# An antibody Fv against a DUF1127 domain

The binder covered a mostly helical surface of the DUF1127 domain-containing protein from Rhodobacteraceae bacterium HTCC2150, where leucines and isoleucines lay beside acidic side chains and a short loop.

Target sequence: MTYVNLTQTQNGFLANLMDTLSSTFAKIGQDLIKKRMYRITVKELSALSGSELADLGIHRAQIRSIAYEGAYGAE

Starting Fv: VH: QVQLQQPGAELVKPGASVKLSCKASGYSAPFYTFHWVKQRPGRGLEWIGRINHAFGIIAYNEKFKSKATLTVDKPSSTAYMALSSLTSADSAVYYCARLDIPPGSTDMYWGQGTTLTVSS VL: QAVVTQESALTTSPGETVTLTCRSSTGAAVAGNGINWVQEKPDHLFTGLIGGTSYRIPGVPARFSGSLIGDKAALTITGGQTEDEAIYFCALRINGVRVFGGGTKLTVL

Computed backbone of the complex, before any changes:
């Protein structure tokens, strides 16, 4: 076992700081992924013709709502 | 090269239900639909319905709406068709097909079919 | 209920050109991207041939071509071969669903 020169209070403070920074970066990463997925889905569906959308069961007016549910629906 | 795997045969009793599977492998496309088609001797092909792989959006032939239930498991790229309250009229070969939506729209890839026999 | 109409049977000879047609019972113009042509070989093997108006699916021989003729979809086999003897189905998208024709039995003698 290797002891470090840190007291329990210093270890607790550093551990809490590291947990807070890690969870903040993870949340930012998840939000960026969902936003990118939404934007890509809107772009790809918007490039389809009306008949191509019909083959997917989608009307053009539904594109944004379907893309939102695809990216954020598991919130 | 897209491949669709279906079990070759299913034997079930009248009144039971069955769940037929169709697993897609090969080239991955951003959007495609699974189509289900029934074939009986002398009756040609009957379209049952389609399900959107990406979003699970379904359309049924009205003739089959009370008989068939379509689902999809997106992570495994597997489509399912459940057939309920089976009778001898449901004995047929059931094909799945994949229709890709751009690029390469209108490509239709077919499975080998599952022969369903409904027998007492 | 829309019906898709195809010739029930056609006969050709090796080397000859034959054209199969496909139309909606309503007489409406066929949307090019709503067309599929499929070959059924005698052992229940289904192979996609043409998607849309004229897109040949990869691996399909060049003798198969698709087109529009008036209000009909058309499949042309230029220089038909004995192995082209098969049943040919078309499917048309009508009101958001794919409706299959009854199929054309092509005999090559």

All structures, and all verdicts on binding, came from computation rather than experiment. Residues are numbered sequentially along each chain. Each variant was built on and compared with the template, the best design up to that point.

## The heavy-chain loops and the central patch

The first variant combined heavy-chain P30→N, F55→E, L99→N and I101→Y. On the target, P30 had grazed E44, F55 had packed against T41, L45, I58 and I66, L99 against D55, and I101 against E52, D55 and L56. Predicted affinity decreased, and no reliable pose emerged. Making hydrophobic contacts polar may have been costly, but no single change could be blamed.

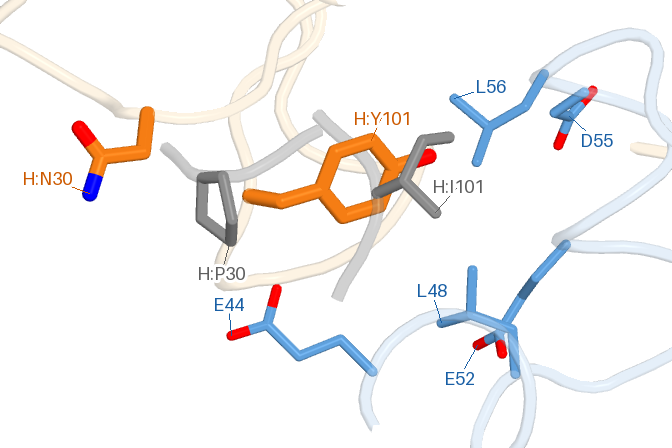
Heavy-chain I101→Y and P30→N near target E44, L48, E52, D55 and L56, with old side chains gray, new ones orange and target residues blue. Each close-up shows one of several predicted models, with close polar atoms joined by dashes; the text follows the consensus of the predictions, so the two can differ.

Heavy-chain R50→Y replaced an arginine hydrogen-bonded to the backbone of target A54 and D55. The change was predicted to be beneficial and entered the template. Tyrosine bonded to the backbone of target G57 instead, while light-chain R93 stopped packing on target S51. A rigid, neutral side chain may have suited this loop better than a flexible, charged one.

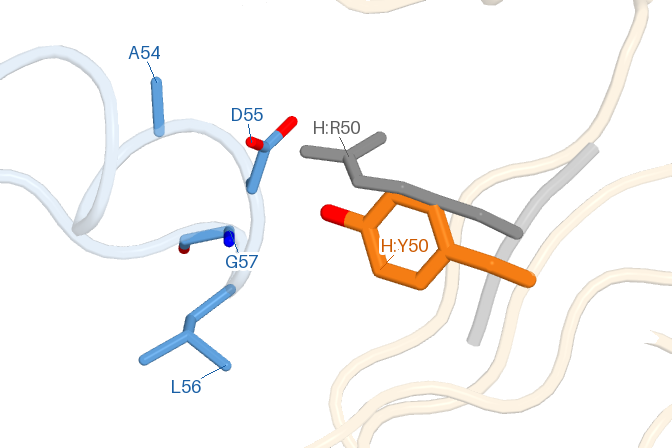
Heavy-chain R50→Y beside target A54, D55, L56 and G57.

Heavy-chain P102→S altered a proline that now only brushed target L48 and E52. This variant far outperformed the template in silico and replaced it. Serine made the same faint contacts, but heavy-chain P103 gained packing on target A47, and light-chain R93 on target A54. Removing one of two consecutive prolines probably let CDR-H3 settle more closely.

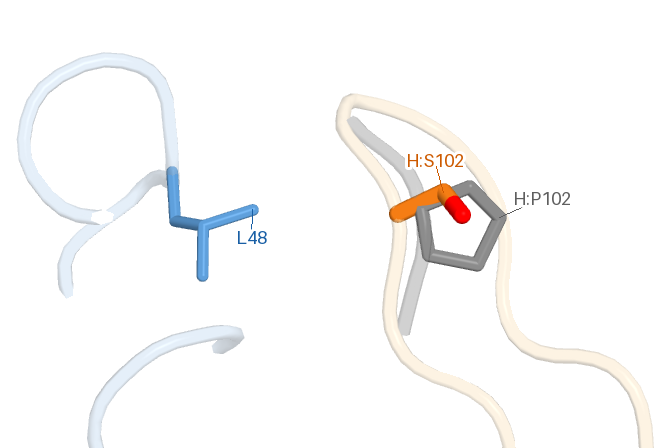
Heavy-chain P102→S near target L48.

## CDR-H2 and the edges of the site

Light-chain G32→Y put a ring at a position that had grazed target S51. It was predicted to be neutral and was not kept. The tyrosine found no lasting contact, so its bulk apparently went unused.

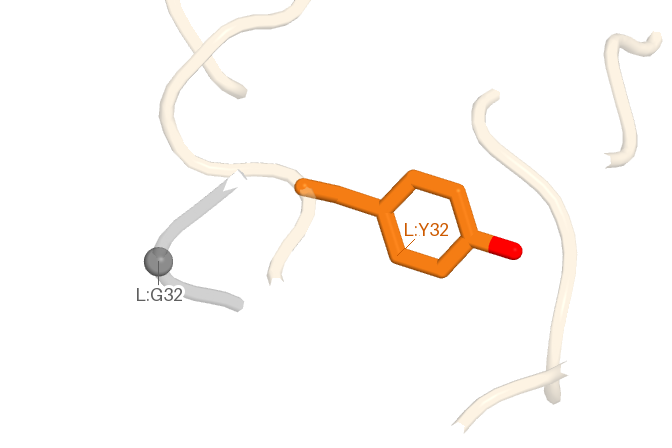
Light-chain G32→Y, with no target residue close enough to draw.

Heavy-chain F55→P exchanged the ring lying against target T41, L45, I58 and I66. Predicted affinity fell sharply. Proline reached only I66, and heavy-chain I57 lost target I58. This hydrophobic patch seemed to need a large side chain, although proline may also have distorted the loop.

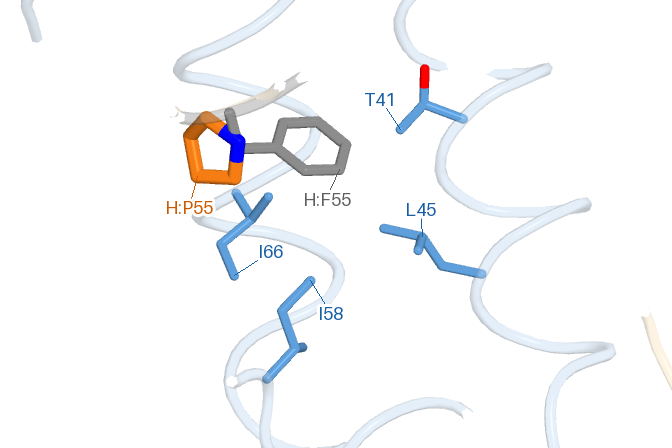
Heavy-chain F55→P with target T41, L45, I58 and I66.

Heavy-chain Y50→H, I57→E, P103→E and G104→I came together. Y50 had bonded to the backbone of target G57, I57 had packed on target G57 and I58, P103 had rested on target A47 and L48, and the G104 backbone had bonded to target E52. By the model, the variant was much less likely to bind. It had no dependable pose; new glutamates facing an acidic, partly hydrophobic surface were one possible cause.

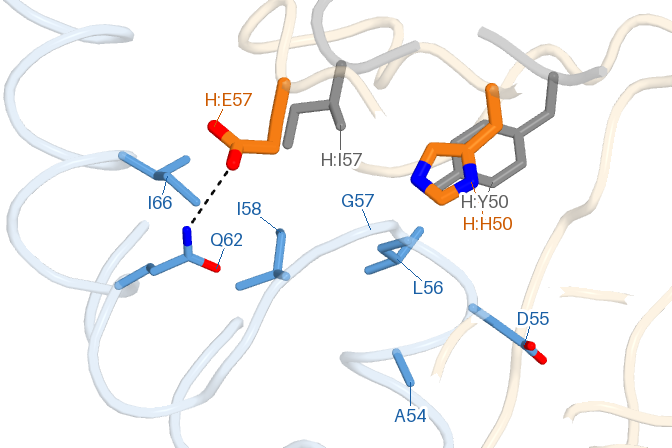
Heavy-chain I57→E and Y50→H near target A54 through I58, Q62 and I66.

Heavy-chain P30→K placed a positive charge where proline had skimmed target E44. Predicted affinity held steady, and the template kept proline. Lysine packed on E44 and formed a salt bridge with it, but exposed ion pairs often gain little over contact with water.

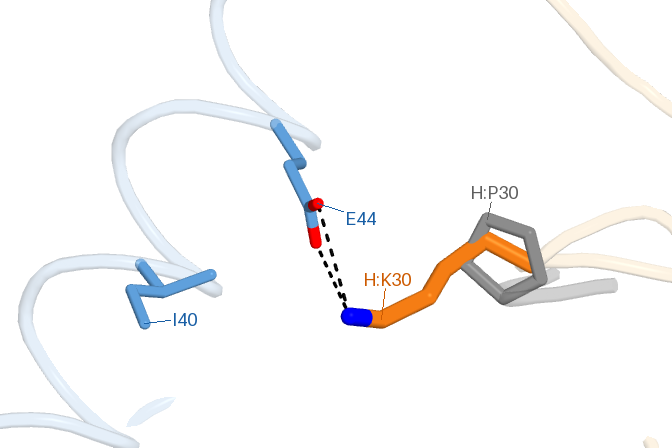
Heavy-chain P30→K beside target I40 and E44.

Heavy-chain N52→M replaced an amide hydrogen-bonded to the backbone of target L56. The variant performed about as well as the template in silico and was set aside. Methionine packed on L56, while heavy-chain F55 left target T41, L45 and I58 for G70. Gains and losses may have cancelled.

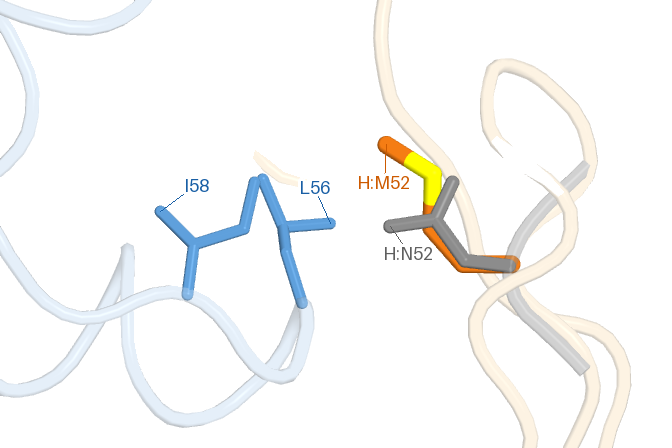
Heavy-chain N52→M with target L56 and I58.

## Around the acidic helix and L56

Heavy-chain F31→V and I57→K were paired with light-chain N33→W and G34→A. On the target, F31 had packed on E44, L45 and L56, and I57 on G57 and I58; N33 had grazed S51, and G34 both S51 and D55. The combination was expected to reduce affinity greatly.

Valine lost target E44, lysine lost I58, and alanine made no steady contact. Tryptophan packed on target S51, E52 and D55, while light-chain R93 gave up its S51 hydrogen bond and A54 packing. New contacts to target D55 from heavy-chain Y50 and light-chain R93 apparently could not compensate.

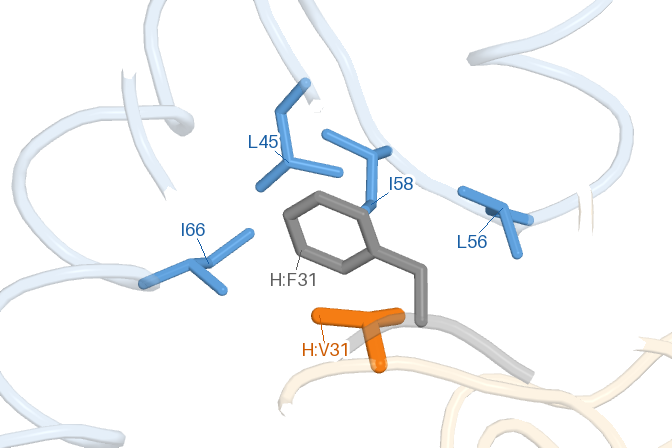
Heavy-chain F31→V near target L45, L56, I58 and I66.

Light-chain N33→H changed only that asparagine at the fringe of target S51. It was expected to leave affinity unchanged and was not adopted. Histidine held no steady contact, suggesting that the asparagine had contributed little.

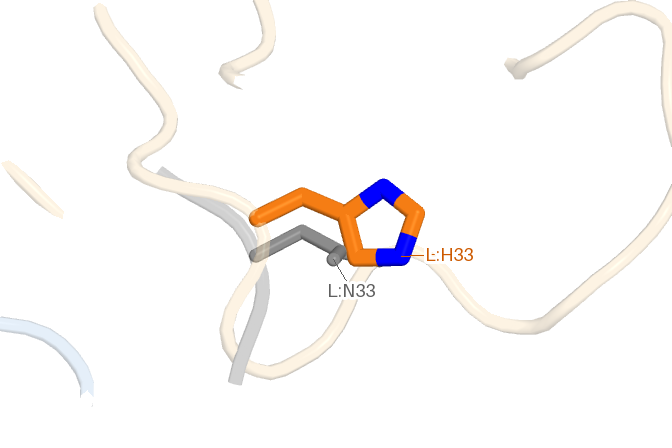
Light-chain N33→H, with no target residue within drawing range.

Heavy-chain G104→Y added a side chain to the glycine whose backbone bonded to target E52. The model rated this strongly deleterious. The pose shifted, tyrosine merely brushed E52, and heavy-chain P103 lost target A47. The loop probably depended on glycine's small size or backbone freedom.

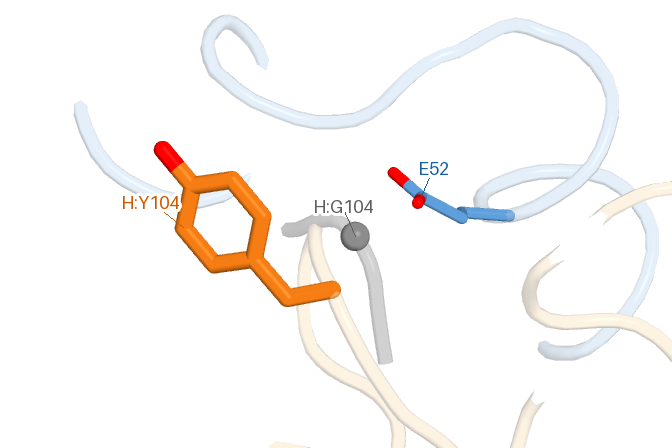
Heavy-chain G104→Y beside target E52.

Heavy-chain N52→W revisited the asparagine bonded to the backbone of target L56. This variant underperformed in silico. Tryptophan packed on target L45, L56 and I58, and heavy-chain Y50 gained contacts with L56. However, heavy-chain F55 traded target L45 and I58 for G70, and heavy-chain I57 lost target G57. Like methionine, tryptophan seemed to compete with F55, and its greater bulk may have made the exchange unfavorable.

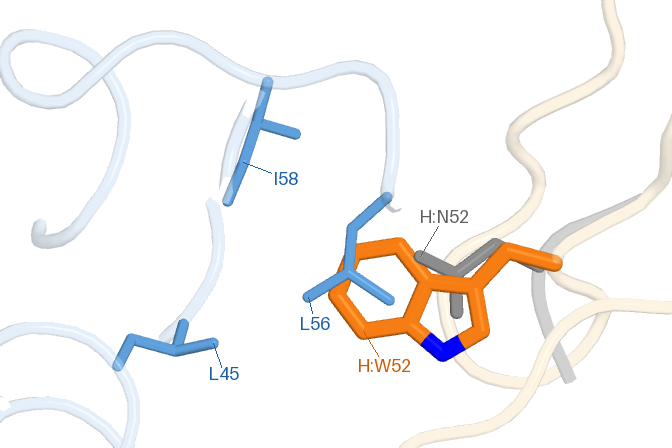
Heavy-chain N52→W with target L45, L56 and I58.

## CDR-H3 and the hydrophobic contacts

Heavy-chain H53→F, A54→Q, I101→V and D107→A were made at once. Only I101 had steadily touched the target, at L48, E52, D55 and L56. Predicted affinity increased, and all four joined the template.

Valine kept those contacts except D55, which heavy-chain L99 picked up, and light-chain R93 gained a bond to the backbone of target S51. The other new residues remained out of contact. A closer fit or less negative charge could have helped, but the contributions were not separated.

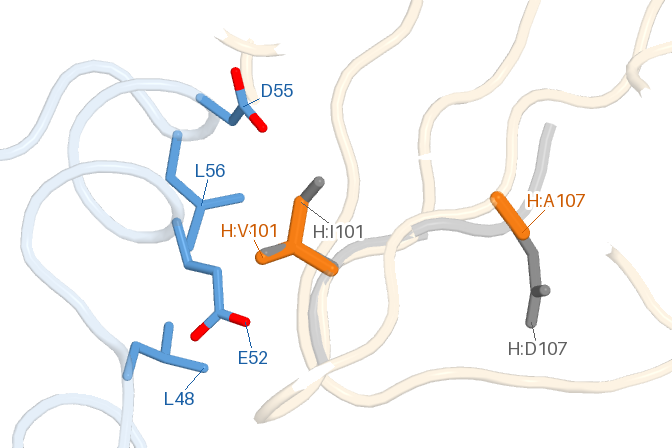
Heavy-chain I101→V and D107→A, shown with target L48, E52, D55 and L56.

Heavy-chain I57→L, P103→I and G104→F accompanied light-chain R93→F. On the target, I57 had covered G57 and I58, P103 had covered A47 and L48, and G104 had bonded to E52. R93 had hydrogen-bonded to S51, packed on A54 and formed a salt bridge with D55. The variant fell far below the template in silico.

F93 kept only target A54, L57 only I58, and I103 only A47, while F104 preserved the backbone bond. Heavy-chain Y50 gained packing on target G57, but heavy-chain V101 lost L48 and light-chain G32 lost a backbone bond to S51. Losing the arginine's polar network and replacing the glycine were both plausible causes.

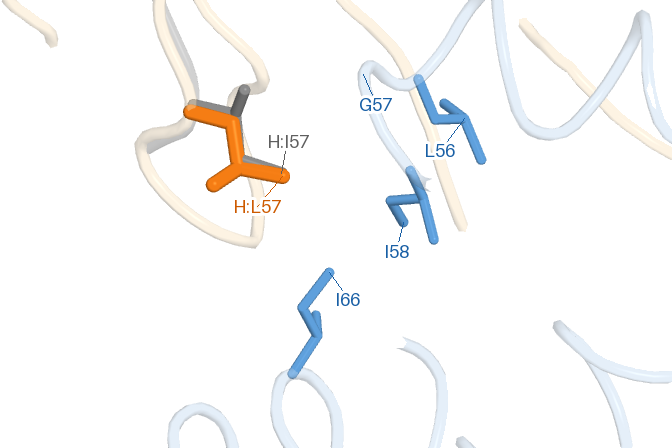
Heavy-chain I57→L near target L56, G57, I58 and I66.

Heavy-chain F31→Y added a hydroxyl to the ring packed on target E44, L45 and L56. The prediction was neutral, so phenylalanine stayed. Tyrosine kept the packing and hydrogen-bonded to E44, perhaps only replacing a bond to water.

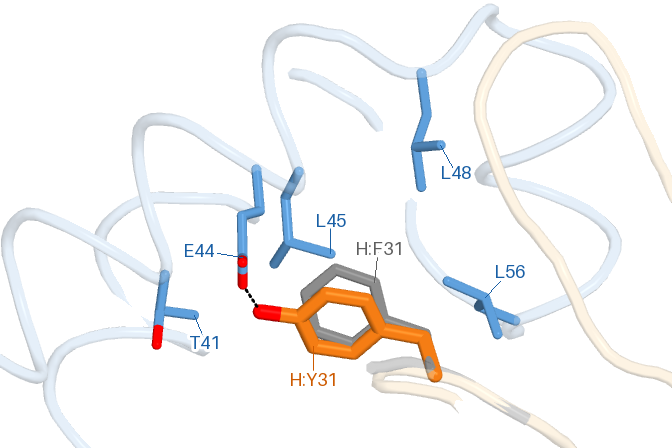
Heavy-chain F31→Y with target T41, E44, L45, L48 and L56.

Heavy-chain T33→H, V101→L and G104→K were combined with light-chain N33→S. On the target, T33 had touched L56, V101 had packed on L48, E52 and L56, G104 had bonded to E52, and N33 had skimmed S51. Predicted affinity dropped steeply, and no trustworthy pose was found. Crowding near L56 or loss of the glycine may have been responsible.

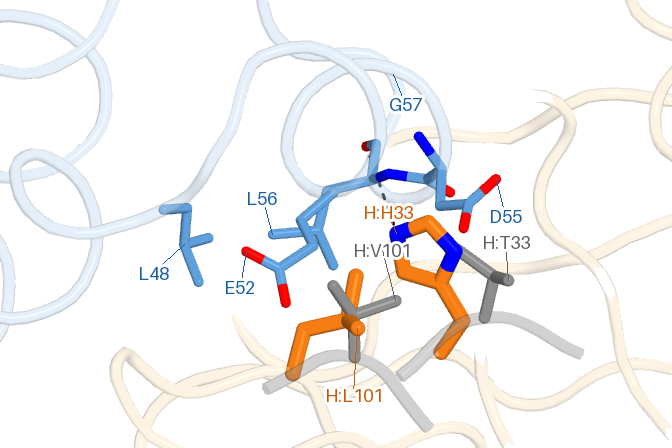
Heavy-chain V101→L and T33→H near target L48, E52, D55, L56 and G57.

Heavy-chain I57→V shortened the side chain lying on target G57 and I58. The model found binding about equally likely, and isoleucine remained. Valine touched only G57, suggesting that the I58 contact was dispensable by itself.

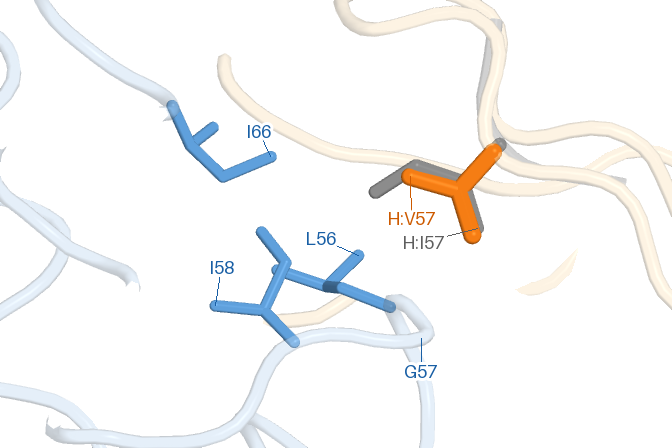
Heavy-chain I57→V with target L56, G57, I58 and I66.

## The interface as a whole

The best design carried heavy-chain R50→Y, H53→F, A54→Q, I101→V, P102→S and D107→A. It far outperformed the starting Fv in silico, and its interface was modelled with confidence.

Final Fv: VH: QVQLQQPGAELVKPGASVKLSCKASGYSAPFYTFHWVKQRPGRGLEWIGYINFQFGIIAYNEKFKSKATLTVDKPSSTAYMALSSLTSADSAVYYCARLDVSPGSTAMYWGQGTTLTVSS VL: QAVVTQESALTTSPGETVTLTCRSSTGAAVAGNGINWVQEKPDHLFTGLIGGTSYRIPGVPARFSGSLIGDKAALTITGGQTEDEAIYFCALRINGVRVFGGGTKLTVL

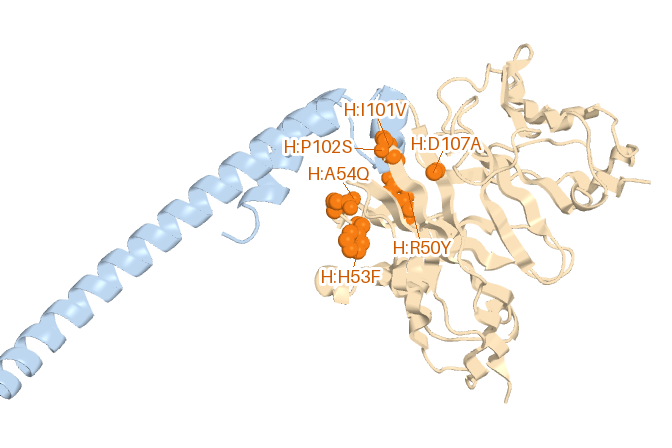
The final complex, with the target pale blue, the binder pale orange and side chains that differ from the start as orange spheres.

The predictions favored aromatic rings at heavy-chain 31 and 55, covering the target's hydrophobic patch of L45, L56, I58 and I66. Heavy-chain Y50 and N52 bonded to the target backbone at G57 and L56, beside isoleucine or valine at heavy-chain 57. In CDR-H3, the preferred arrangement was heavy-chain V101 against target L48, E52 and L56, serine at 102, P103 against A47 and L48, and glycine at 104. Light-chain R93 and R98 paired with target D55, although neither was tested alone.

The predictions argued against proline at heavy-chain 55, tryptophan at 52 and replacing G104, which fared poorly in every variant that included it. Extra polar contacts to target E44, and single changes at light-chain 32 and 33, brought no predicted gain.